Scientist: The starting design is a nanobody against holo-[acyl-carrier-protein] synthase from Eubacteriales. How does it sit?

Target: MIVGVGTDIVEINRMERICSRQHSLERIFHVQERMLAANDYSKAAGNFAVKEAVVKVFGTGFRQCEPNEIEVGRDSFGKPYVVLHGNAKKQAEQLGIDRIYVSISNTKSVAIGFAVGERKDEIYNDQCRNAED

Nanobody: QVQLVESGGGLVQAGGSLRLSCAASRSTSIFSEMGWYRQAPGKQRELVADILSFGLADYADSVKGRFTIARDNAKNTAYLQMNSLKPEDTAVYYCNARAGLFSRNGLWGQGTQVTVSS

The predicted pose of the binder on its target:
Amino acid sequence: MIVGVGTDIVEINRMERICSRQHSLERIFHVQERMLAANDYSKAAGNFAVKEAVVKVFGTGFRQCEPNEIEVGRDSFGKPYVVLHGNAKKQAEQLGIDRIYVSISNTKSVAIGFAVGERKDEIYNDQCRNAED
Amino acid sequence: QVQLVESGGGLVQAGGSLRLSCAASRSTSIFSEMGWYRQAPGKQRELVADILSFGLADYADSVKGRFTIARDNAKNTAYLQMNSLKPEDTAVYYCNARAGLFSRNGLWGQGTQVTVSS
């Protein structure tokens, strides 16, 4: 079942200021994101908008985790996904969130992030259906 | 409906210190970003300092080393400690707060006057 949704809008030019500073880059972006964030401010803004959307699903903002603990990757089709680390992972576990679905949309000036947190239904119902095979 | 309330402004001699405070007028969600801007007569409003909910702070070059921004997330309050004040720091200081980081939708305080005399 869906346990929360979040969205956020990030202005790309404000992200440029942040990404130009090594300390800020390291506090906001996971190591796997940092090369992209330093070189493509539109994608950096999209990644950060997703991190904000995810903590809105948690309902706490970044009070209990830091943005670099929410890694935003892209699969072979360019579809964004998240990998949770450290306290962000612990918080998702405490909330019973099994999956987080995300989406990114951009204009020339803003990036929009969207996140849906899902609690997996009881495995018993799925195992019963599969066992009948 | 939610307003930002600034306090701590006033008149101070050069070399002196002031501490500004900014709090929401009623209970609300933690702001992702809080900051201070200032506007001197005849000049455009400029960023002084901002701070994110996870503690990342940034400063205008003109105040680095003299001003310190901090926040208390439990009180949803930001503080600007202003040390080694100069006459050039004379301005109306405005608090700004944003629910989302880098979002356009922010609240502004009404401003507090800081006057630094020679």

Colleague: The prediction gives it no reliable placement. Every structure and outcome here is computed, with no experimental confirmation. Numbering is sequential along each chain.

Scientist: The first step is D50H+G100P, in the binder's CDR2 and CDR3, with no known contacts to lose. Does it hold the target any differently?

Colleague: Yes, its predicted hold is weaker. It still has no settled pose, and neither edit can be singled out.

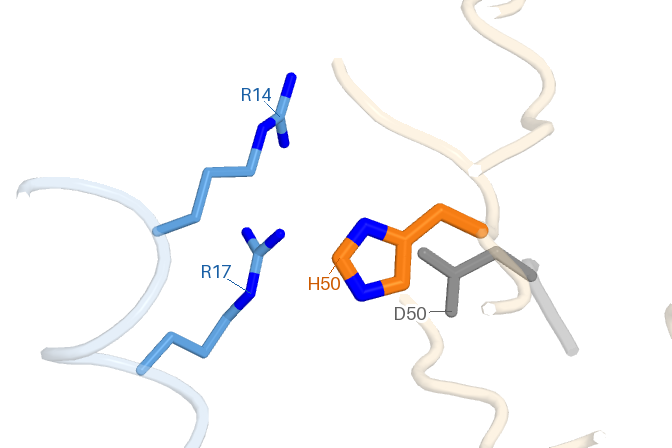
D50H near target R14 and R17, with the old side chain gray, the new one orange and target residues blue. The close-ups each come from a single predicted structure, whose polar contacts are dashed; the discussion ignores those that don't recur across predictions.

Scientist: How does R104P, at a CDR3 arginine with no established partner, alter recognition?

Colleague: Predicted recognition is about the same. Proline removes a charge and restricts the backbone, but the binder remains unplaced.

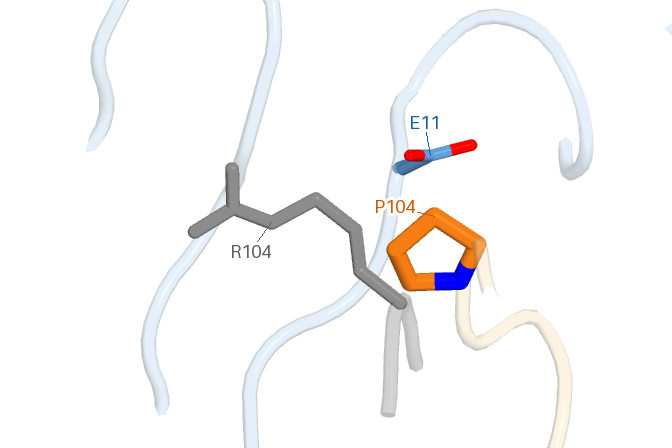
R104P near target E11.

Scientist: Is D50L, replacing that unplaced CDR2 acid with a hydrophobic residue, a downgrade?

Colleague: No, a lateral move in the predictions. No pose emerges, and the charge seems dispensable at this stage.

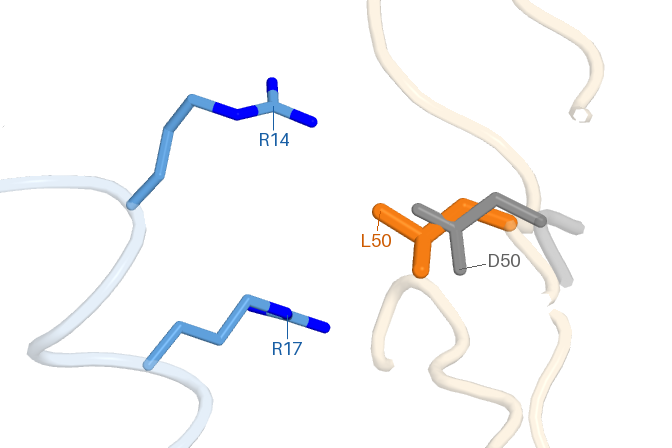
D50L near target R14 and R17.

Scientist: S53Y+G100E adds bulk to CDR2 and an acid to CDR3, where neither old residue has defined contacts. Does the hold change?

Colleague: It is predicted to loosen. Both losing pairs replace G100, but without a pose or a lone edit that is only a suspicion.

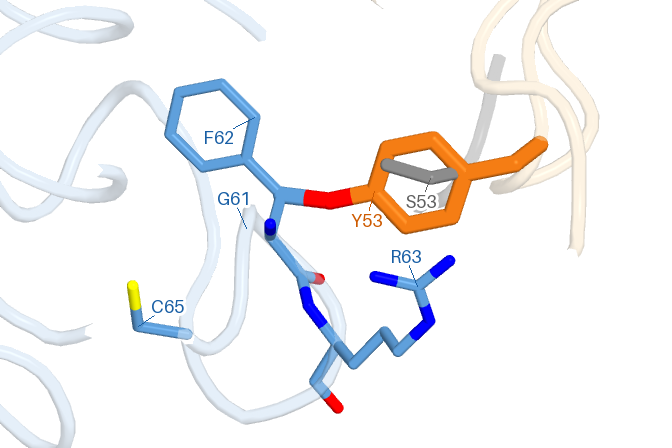
S53Y near target G61, F62, R63 and C65.

Scientist: What does F54M do to recognition? This CDR2 phenylalanine has no known partner yet.

Colleague: Computed recognition worsens. No contacts are available to explain it, though a flexible chain may be a poor substitute for a flat ring.

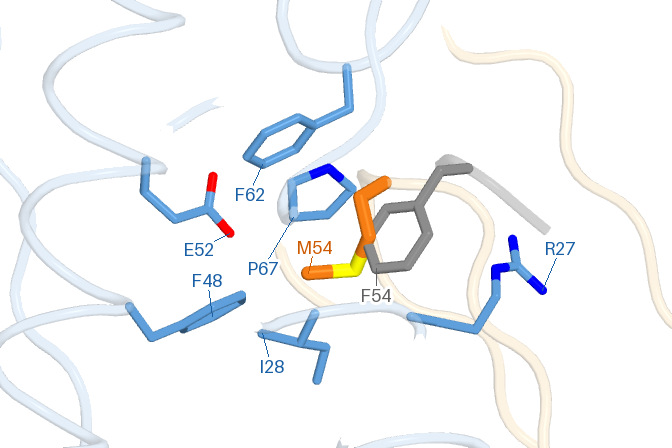
F54M near target R27, I28, F48, E52, F62 and P67.

Scientist: Is L56R, charging another unplaced CDR2 residue, a downgrade?

Colleague: Yes, a predicted downgrade, so the start remains the incumbent. The variant is also unplaced; perhaps the position prefers a hydrophobic side chain.

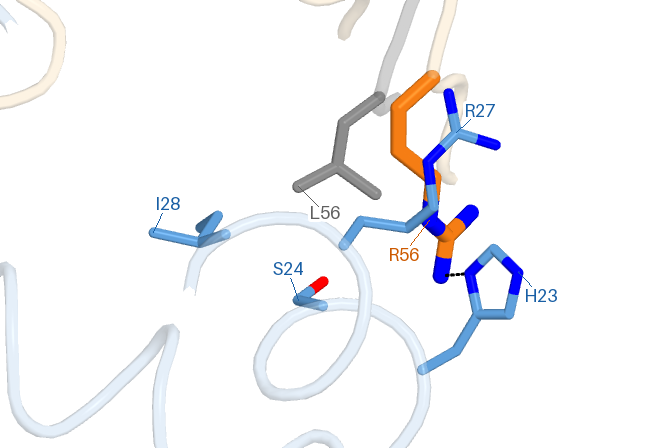
L56R near target H23, S24, R27 and I28.

Scientist: A57I+R104P combines a larger CDR2 residue with the earlier proline, again with no prior contacts to go on. Any difference in hold?

Colleague: Yes, it is predicted to hold better and becomes the incumbent. A pose now appears, with P104 against target I9 and E11, while I57 makes no consistent contact. Since R104P alone changed little, I57 seems to contribute, possibly by shaping CDR2. Whether it needs the proline is untested.

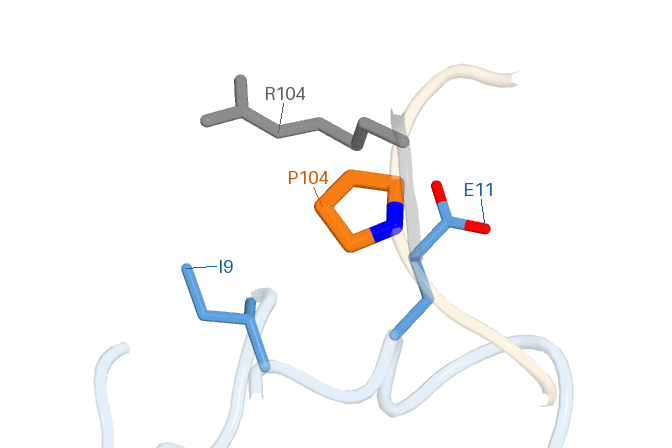
R104P near target I9 and E11.

Scientist: Now F54R. In this incumbent, F54 lies against target R27, I28 and P67, with a backbone hydrogen bond to R27. How does recognition respond?

Colleague: It worsens sharply in the prediction, and the pose is lost. Arginine would put positive charge beside target R27 on a partly hydrophobic patch. With methionine also faring worse, the ring probably matters.

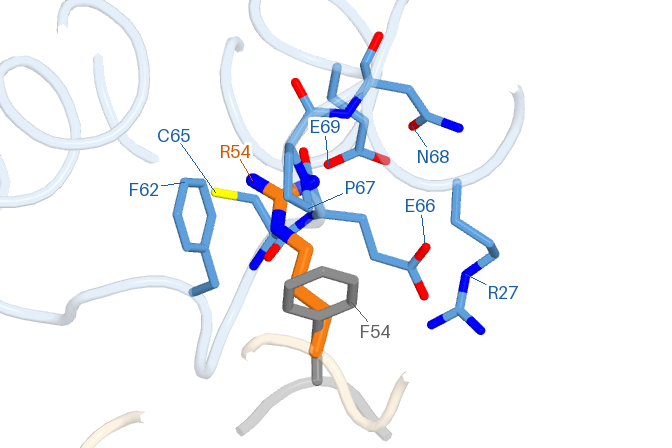
F54R laid onto the earlier design's pose, near target R27, F62, P67 and neighbours.

Scientist: Take G100R+F102V. G100 grazes target D8 and E52. F102 nestles among target R14, M15, I18, I28 and F48, and hydrogen-bonds backbone to backbone with E11. A downgrade?

Colleague: Yes, a large predicted one, with no reliable placement left. Valine may underfill the hydrophobic site, or arginine may crowd the loop despite the nearby acids. This step cannot separate them.

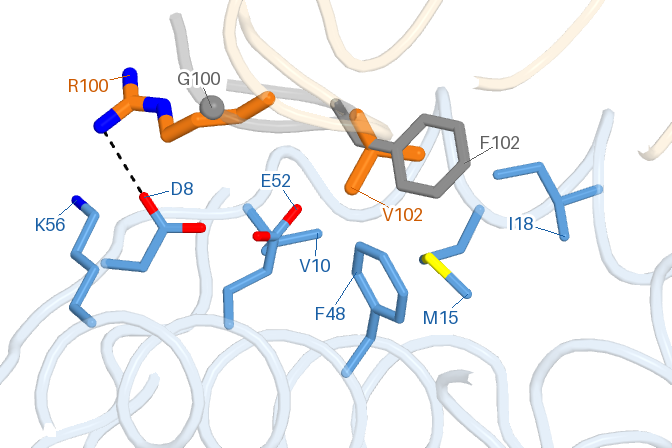
G100R+F102V near target D8, M15, I18, F48, E52 and neighbours.

Scientist: What about L101K? This CDR3 leucine rests on target F48, E52 and F62, and its backbone hydrogen-bonds to E52. Does the hold differ?

Colleague: The modelled hold is far weaker, and the pose dissolves. Pairing with E52 looks plausible, but burying a charge beside the phenylalanines probably costs more than it returns.

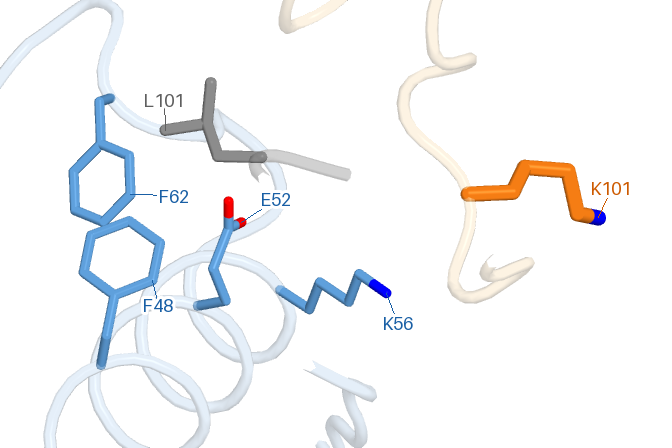
L101K laid onto the earlier design's pose, near target F48, E52, K56 and F62.

Scientist: How does D50T+F54Y alter recognition? D50 now forms a salt bridge with target R14, and F54 still covers R27, I28 and P67.

Colleague: Predicted recognition falls steeply, leaving no dependable pose. Either the missing charge or the added hydroxyl could be responsible. D50L was tolerated, but in a design with no established bridge to lose.

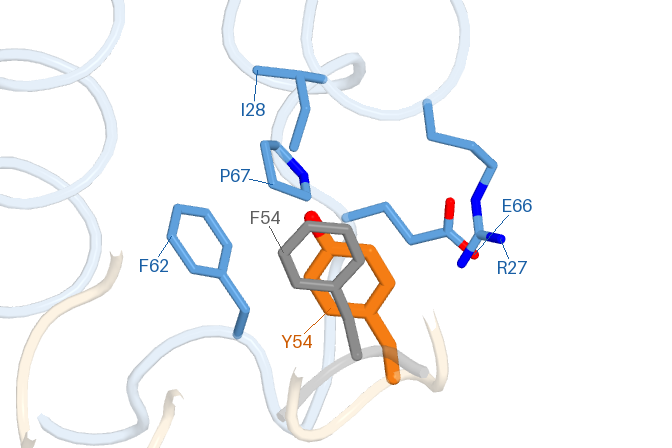
F54Y near target R27, I28, F62, E66 and P67.

Scientist: Is L101P a downgrade? It replaces the leucine that touches target F48, E52 and F62.

Colleague: No, a large predicted upgrade, and the new incumbent. P101 keeps F48 and E52 but loses F62 and, lacking an amide hydrogen, the backbone bond. Elsewhere, binder R98 gains a salt bridge with target E11, and F54 stops packing on R27. The local contacts don't explain the gain; proline may settle CDR3 into a favourable shape.

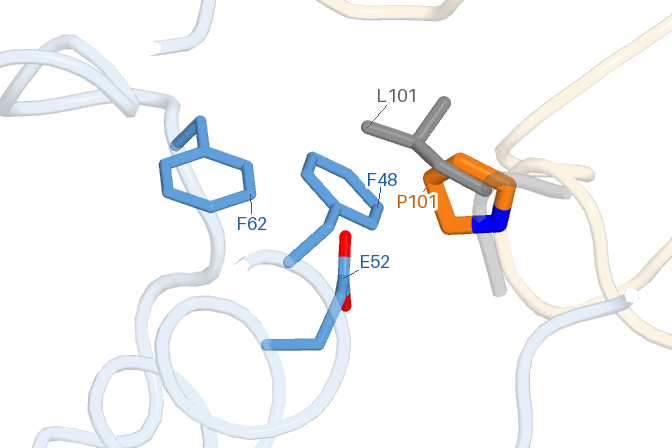
L101P near target F48, E52 and F62.

Scientist: Next is D58G+S103F. D58 in CDR2 forms salt bridges with target R17 and R21, while S103 in CDR3 only brushes I9 and E11. Does the hold change?

Colleague: Yes, it is predicted to weaken. G58 merely skims R21, and F103 finds no lasting partner. The binder shifts: D50 trades target R14 for R21, R98 leans on R14, and Y59 and D61 lose their links to R17 and R21. Removing an acidic anchor could explain this, though the added bulk may contribute.

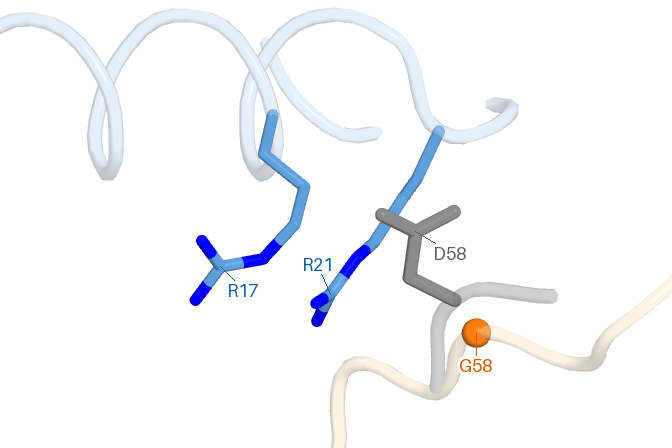
D58G near target R17 and R21.

Scientist: And recognition with F54V+Y59E? F54 currently touches target I28, F48, F62 and P67. Its backbone hydrogen-bonds to R27, and that of Y59 to R17.

Colleague: Computed recognition is far worse, and the binder no longer settles. Either backbone bond could in principle survive, so lost aromatic bulk is a plausible cause, but I can't apportion it between the edits.

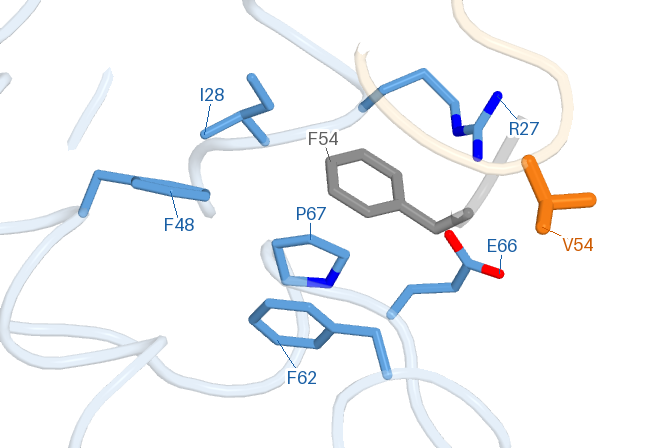
F54V laid onto the earlier design's pose, near target R27, I28, F48, F62, E66 and P67.

Scientist: Should P101Y, replacing the proline against target F48 and E52, count as a downgrade?

Colleague: No, it is a predicted upgrade and is kept. Y101 retains those contacts and restores both F62 and the backbone bond to E52, while F54 leaves I28. Leucine had the same partners, so the contacts alone don't explain the order. Perhaps rings suit this aromatic patch, with tyrosine covering more of it than proline.

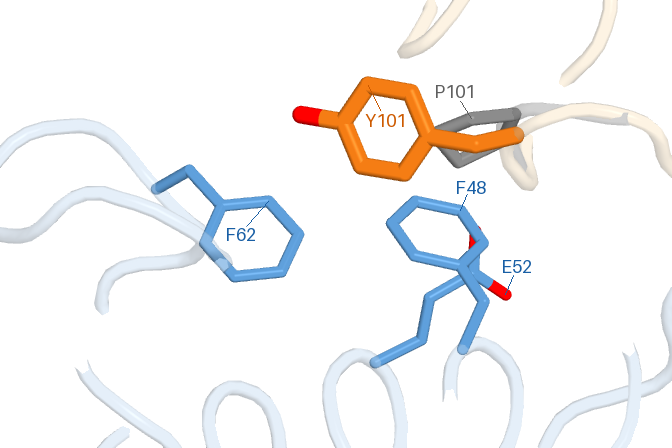
P101Y near target F48, E52 and F62.

Scientist: Which design is best overall?

Colleague: That one, A57I+L101Y+R104P relative to the start. It is predicted to be far better, with moderate confidence in the interface.

Final design: QVQLVESGGGLVQAGGSLRLSCAASRSTSIFSEMGWYRQAPGKQRELVADILSFGLIDYADSVKGRFTIARDNAKNTAYLQMNSLKPEDTAVYYCNARAGYFSPNGLWGQGTQVTVSS

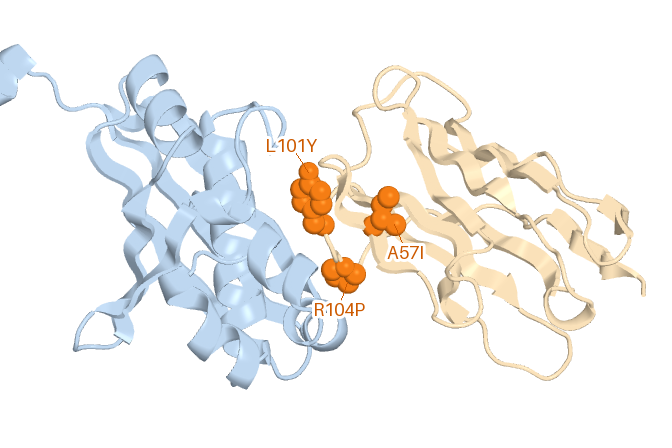
The final complex, with the target pale blue, the binder pale orange and side chains that differ from the start as orange spheres.

Scientist: So what does this target want from a binder?

Colleague: The predictions favor hydrophobic contacts flanked by acids. In CDR3, tyrosine does best of those tried at 101, against target F48, E52 and F62. F102 sits by target M15, I18, I28 and F48, and P104 lies on the strand at I9 and E11. In CDR2, they favor phenylalanine at 54, against target R27, F62 and P67, leucine at 56, against S24, R27 and I28, and I57 in an apparently indirect role.

Around these, binder E33 and D50 pair with target R14, D58 with R17 and R21, and D61 with R21, while binder R98 pairs with E11. Those bridges rest mainly on the modelled structure, without a lone edit confirming them.

The predictions argue against positive charge at 54, 56 or 101, and against methionine at 54. Less certainly, because the edits came in pairs, they discourage replacing G100, shrinking F102 or stripping the acids that face the target's arginines.